The target was a transthyretin-like family protein from Strongyloidea, with this sequence: MRPVVTVLLTISTAFTCDLTAKLLSESNEPVWAQFLFHNGTESPVYEFKSKDSNHTVNIMGSPCNMKPTVLKSYKEKPGRDSKPLGESSAFIEGVGMLDYQIYANSPPRMGMRLGVSCGFGDCGARG

The starting binder was a nanobody, numbered sequentially along its chain: QVQLVESGGGLVQPGRSLRLSCAASGYISSIIVTAWYRQAPGKQRELVASIHNKGATNYADSVKGRFTISRDNGKNTVYLQMNSLKPEDTAVYYCNVDIRDYWGQGTQVTVSS

Binding was never measured, and every structure and outcome described here is a computational prediction.

## Mutant 1: I99V

I99, in the binder's CDR3, lay against target M97, L98, D99, M112 and L114, and its backbone formed a hydrogen bond to target K22. I99V was predicted to bind far more weakly than its parent, the starting nanobody. The mutant could not be placed reliably on the target. Valine is only one carbon smaller, which suggests that this largely hydrophobic patch needed to be well filled.

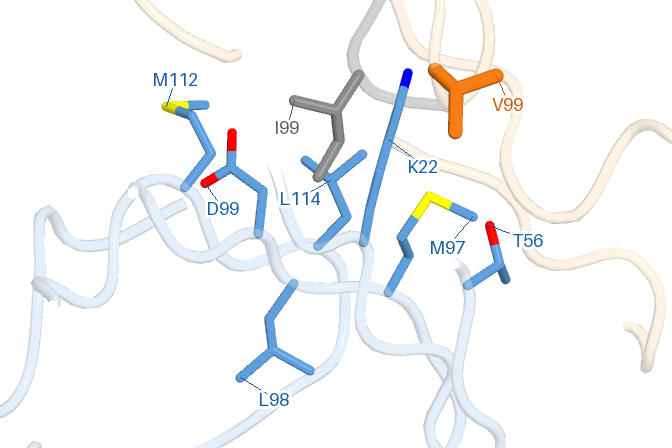
I99V overlaid on the parent's pose, with the old side chain in gray, the new one in orange and target residues, including M97, M112 and L114, in blue. The close-ups each come from a single predicted structure, whose polar contacts are dashed; only those that persist from model to model count as bonds in the text.

## Mutant 2: A35L/S50T

A35 in CDR1 rested on target L114, while S50 in CDR2 only grazed target L114 and G115. A35L/S50T was computed to be strongly unfavorable, and no clear binding mode emerged. Both substitutions added bulk near L114, so crowding was plausible, although neither could be blamed individually.

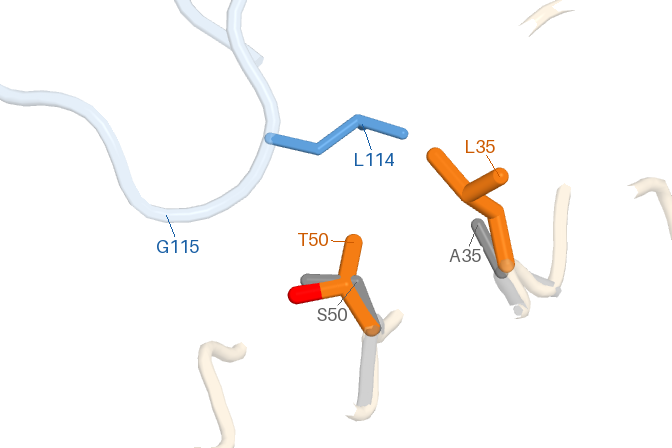
A35L/S50T overlaid on the parent's pose, beside target L114 and G115.

## Mutant 3: I99K

I99K put a positive charge in place of the isoleucine that spanned the target patch around M97, D99 and L114. It was predicted to impair binding severely, and its contacts were uncertain. Any attraction to target D99 was probably outweighed by the cost of placing a charge among nonpolar side chains.

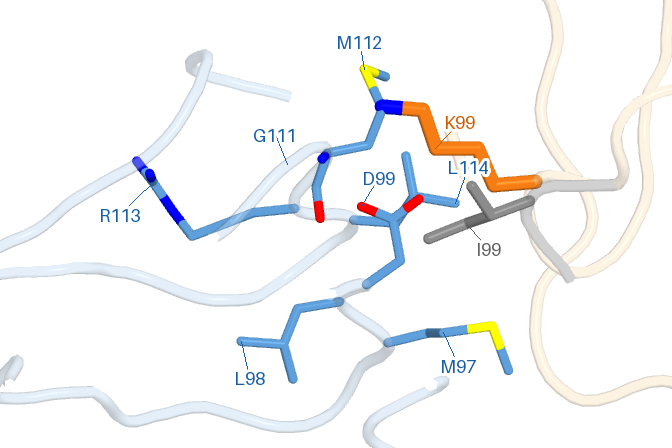
I99K superimposed on the parent's pose, near target M97, D99, R113 and L114.

## Mutant 4: I32T

I32 in CDR1 contacted target T20 and M97. The I32T mutant was predicted to bind much worse and had no dependable docked position. Threonine keeps isoleucine's branching but is smaller and polar, so it probably covered the methionine less well.

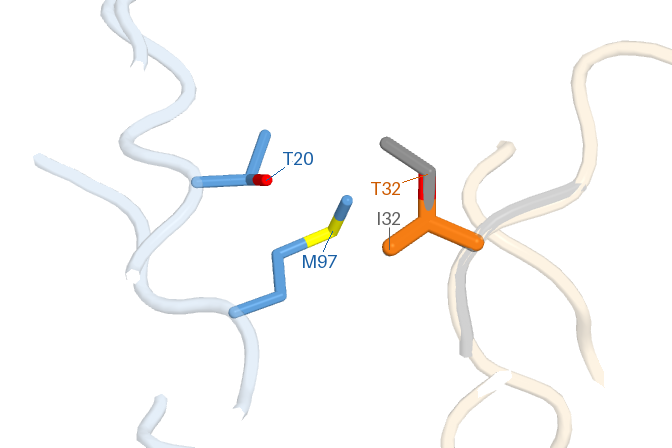
I32T overlaid on the parent's pose, next to target T20 and M97.

## Mutant 5: A56L

The methyl group of A56 in CDR2 sat against target V95. Enlarging it through A56L was predicted to be highly damaging, and the arrangement of the complex became uncertain. Leucine suits a valine neighbor chemically, but there may have been room only for a small side chain.

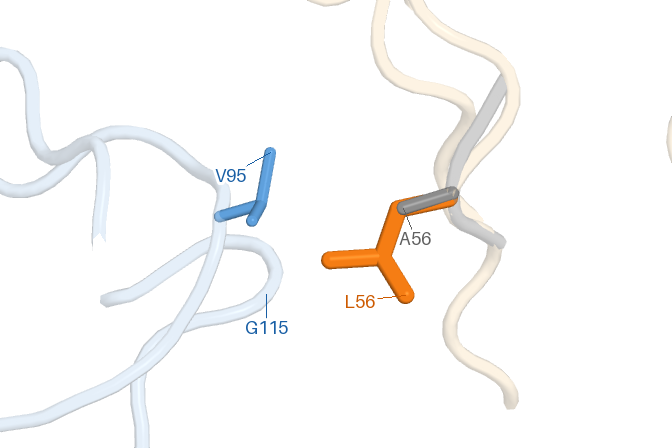
A56L superimposed on the parent's pose, with target V95 and G115.

## Mutant 6: N58S

N58 in CDR2 lay against G115 in a target loop. N58S was predicted to bind more weakly, though the drop was smaller than for the preceding mutants. No trustworthy placement was obtained, but the shorter serine may have given up contact with the loop.

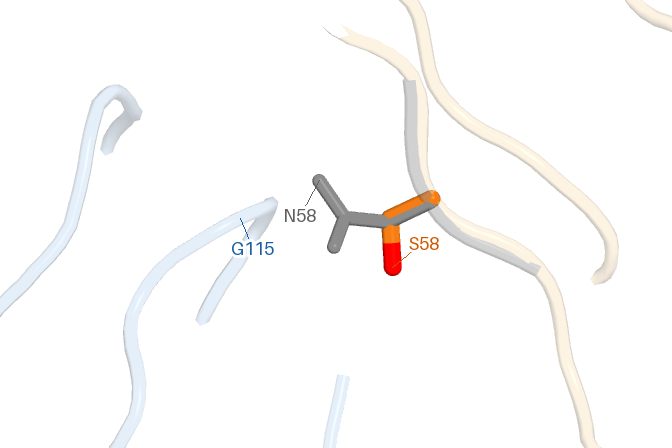
N58S overlaid on the parent's pose, beside target G115.

## Mutant 7: I99N

I99N replaced the isoleucine facing target M97, M112 and L114 with an amide of similar size. The substitution was computed to be very unfavorable, leaving the interface poorly defined. As with lysine, a polar group probably lost its interactions with water and gained little in return.

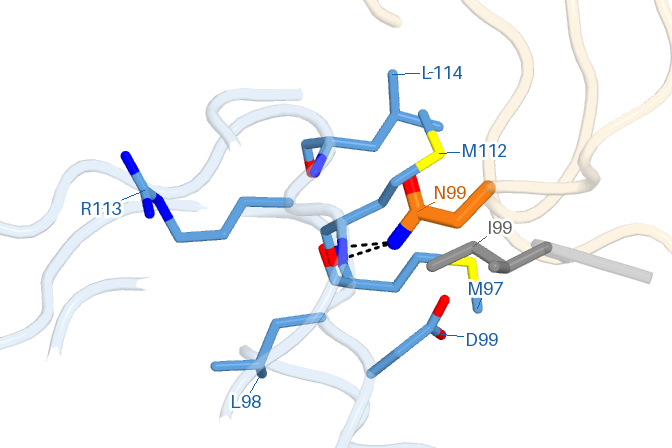
I99N among target M97, L98, D99, M112 and L114.

## Mutant 8: A35L/D98Y

Binder A35 touched target L114, and D98 in CDR3 touched target M97 while hydrogen bonding through its backbone to target K22. Together, A35L/D98Y were predicted to impair binding greatly, and no new contacts could be assigned. A35L had now appeared in two poor mutants, which cast suspicion on it, but the bulky tyrosine could also have been responsible.

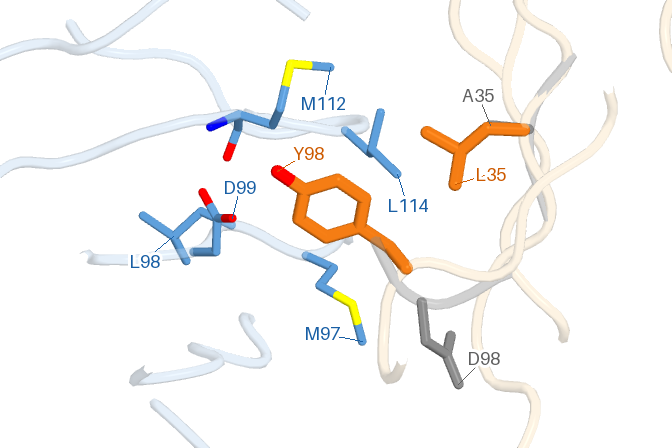
A35L/D98Y superimposed on the parent's pose, near target M97, M112 and L114.

## Mutant 9: H52F

H52 in CDR2 covered target V95 and G96. With H52F, the nanobody was predicted to bind far worse, and its orientation was uncertain. Phenylalanine retains a flat ring, so histidine's smaller size or polar nitrogens may have mattered. The starting nanobody remained the parent.

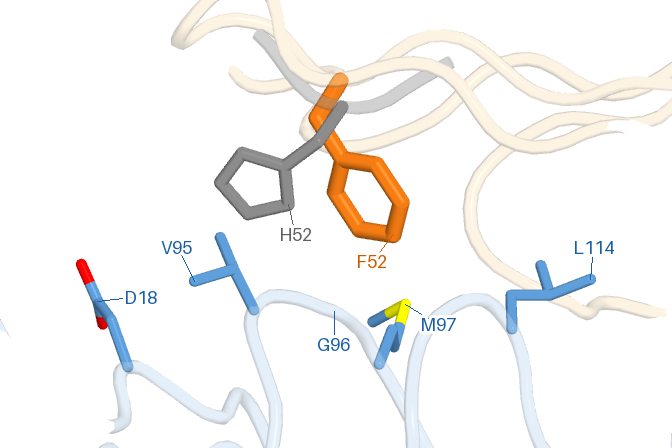
H52F with target D18, V95, G96 and M97.

## Mutant 10: N58S/I99L

N58S/I99L changed both the asparagine beside target G115 and the isoleucine on the target patch around M97 and L114. This mutant was predicted to bind more tightly and became the parent.

L99 kept the packing against target M97, L98, D99, M112 and L114 but lacked the backbone hydrogen bond to K22. S58 only brushed target R126, and framework Y37 lost its contact with target M112, so the contacts alone did not explain the gain. Because N58S had been unfavorable by itself, I99L was the likely source. Leucine branches farther from the backbone than isoleucine and may have fitted the same nonpolar volume more comfortably.

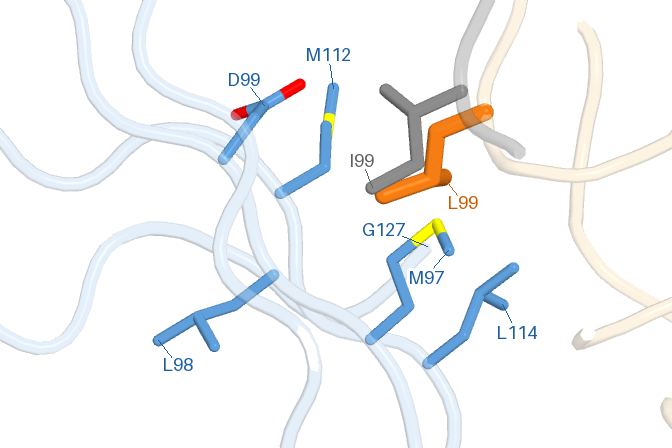
I99L among target M97, L98, D99, M112, L114 and G127.

## Mutant 11: V33A/L99I

V33 in CDR1 contacted target G96 and L114, and binder L99 covered the adjoining hydrophobic patch. V33A/L99I was predicted to be severely damaging, with no well-defined complex. The reversion probably surrendered leucine's advantage, and alanine may have left a gap over L114, but the two effects were not separated.

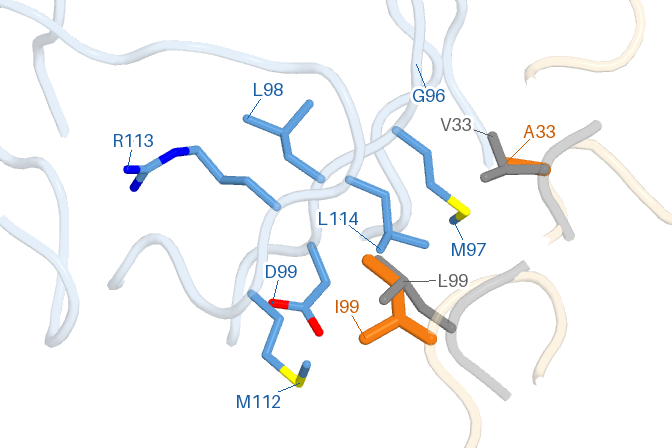
V33A/L99I with target G96, M97, M112 and L114.

## Mutant 12: V33F

V33F placed an aromatic ring where valine had met target G96 and L114. It was predicted to bind much more weakly than the parent, and its position on the target was unresolved. Glycine lets a partner approach the backbone closely, which probably left too little space for phenylalanine.

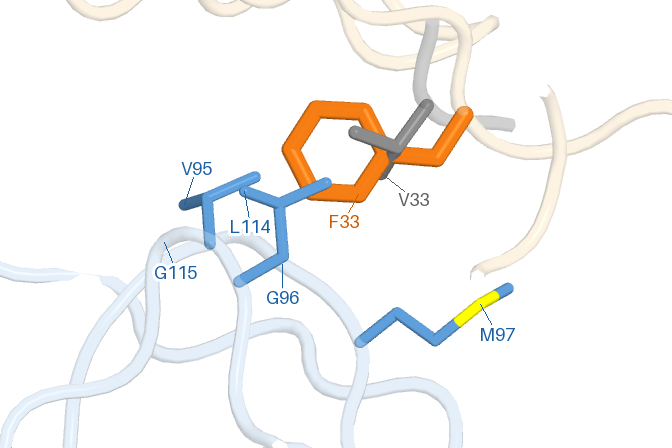
V33F near target V95, G96, M97 and L114.

## Mutant 13: S50D

In the parent, S50 in CDR2 made only glancing contact with target L114. S50D was predicted to improve binding and was carried forward. D50 settled against L114, and framework L47 gained a contact with target R126. The slightly larger side chain may have filled spare room. Its negative charge might also have suited the nearby arginine, although no salt bridge was seen.

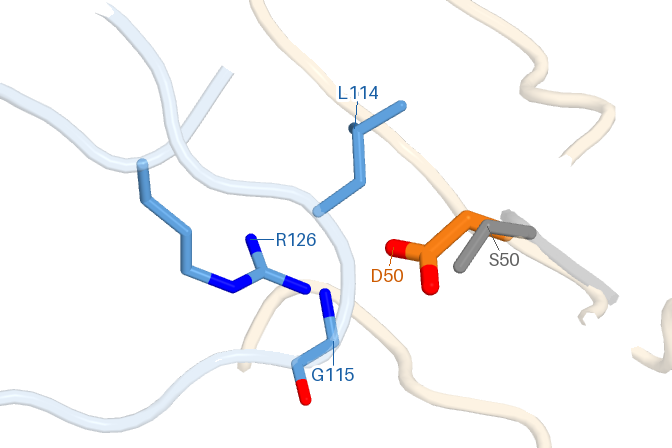
S50D beside target L114, G115 and R126.

## Mutant 14: N53R

N53 in CDR2 had no consistent contact with the target. N53R was computed to be favorable, and this mutant became the parent. R53 made no lasting contact either, so the interface offered no direct explanation. An effect on loop shape or longer-range electrostatics was possible.

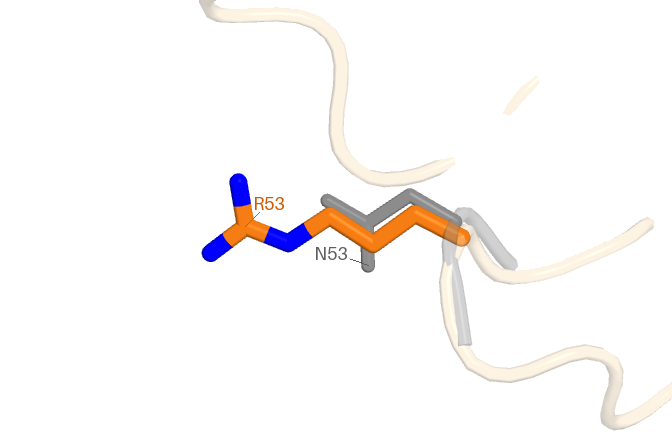
N53R, with no target residue close enough to be drawn.

## Mutant 15: S58H

Binder S58 lightly touched target G115 and R126. S58H was predicted to bind worse, so serine stayed. H58 did rest against G115, showing that a fuller contact need not be a gain. The ring may have been awkward to accommodate near R126, but the contacts did not reveal the cause.

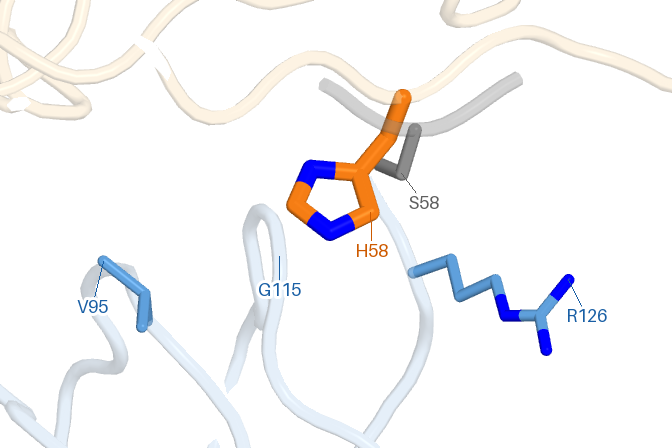
S58H with target V95, G115 and R126.

## Mutant 16: K54F

K54 in CDR2 formed a salt bridge with target D18. K54F was computed to be strongly unfavorable and was not kept. No reliable complex emerged, but phenylalanine cannot pair with a carboxylate, making loss of the salt bridge the likely reason.

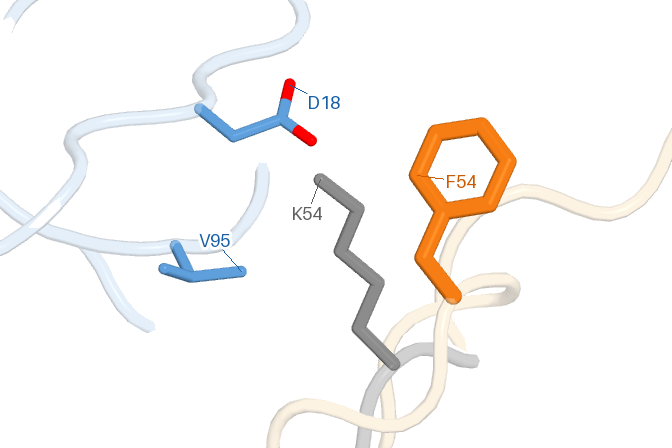
K54F next to target D18 and V95.

## The resulting design

The best design was mutant 14, which carried S50D/N53R/N58S/I99L and was predicted to bind far more tightly than the starting nanobody.

Its sequence was: QVQLVESGGGLVQPGRSLRLSCAASGYISSIIVTAWYRQAPGKQRELVADIHRKGATSYADSVKGRFTISRDNGKNTVYLQMNSLKPEDTAVYYCNVDLRDYWGQGTQVTVSS

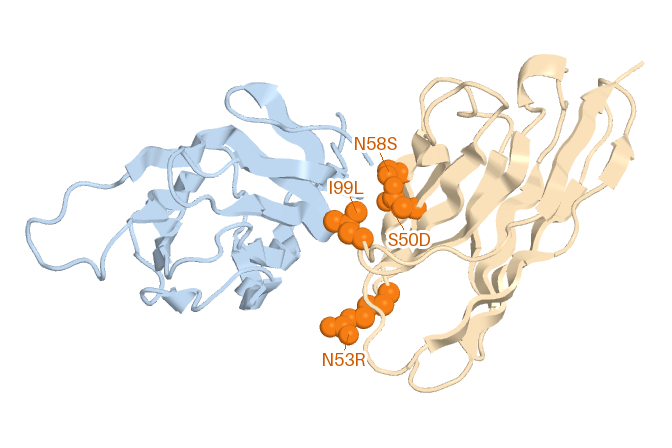
The whole final complex, with the target in pale blue, the binder in pale orange and the side chains of S50D/N53R/N58S/I99L as orange spheres.

Its confidently modelled interface centered on a largely hydrophobic surface of the target's strands, including V95, G96, M97, M112 and L114. The predictions favored leucine at binder position 99 to cover the M97 to L114 patch, with isoleucine next and valine, lysine and asparagine far behind. Around it, they favored nonpolar I32 on target T20 and M97, compact V33 on G96 and L114, histidine at 52 on V95 and G96, and small A56 on V95. A small residue at 35, facing L114, also appeared preferable, though it was changed only in double mutants.

Among polar residues, the predictions favored a positive K54 opposite target D18, aspartate at 50 beside L114 and, for unclear reasons, arginine at 53. Binder D98 retained its backbone hydrogen bond to target K22. The framework also took part, with Y37 hydrogen bonding to the backbone of target G127 and L47 resting on L114 and G127.

The predictions argued against bulky replacements at binder positions 33 and 56, polar side chains at 32 and 99, phenylalanine at 52 or 54, and histidine at 58. At the interface, they favored modest changes of shape that preserved the hydrophobic core and its neighboring salt bridge.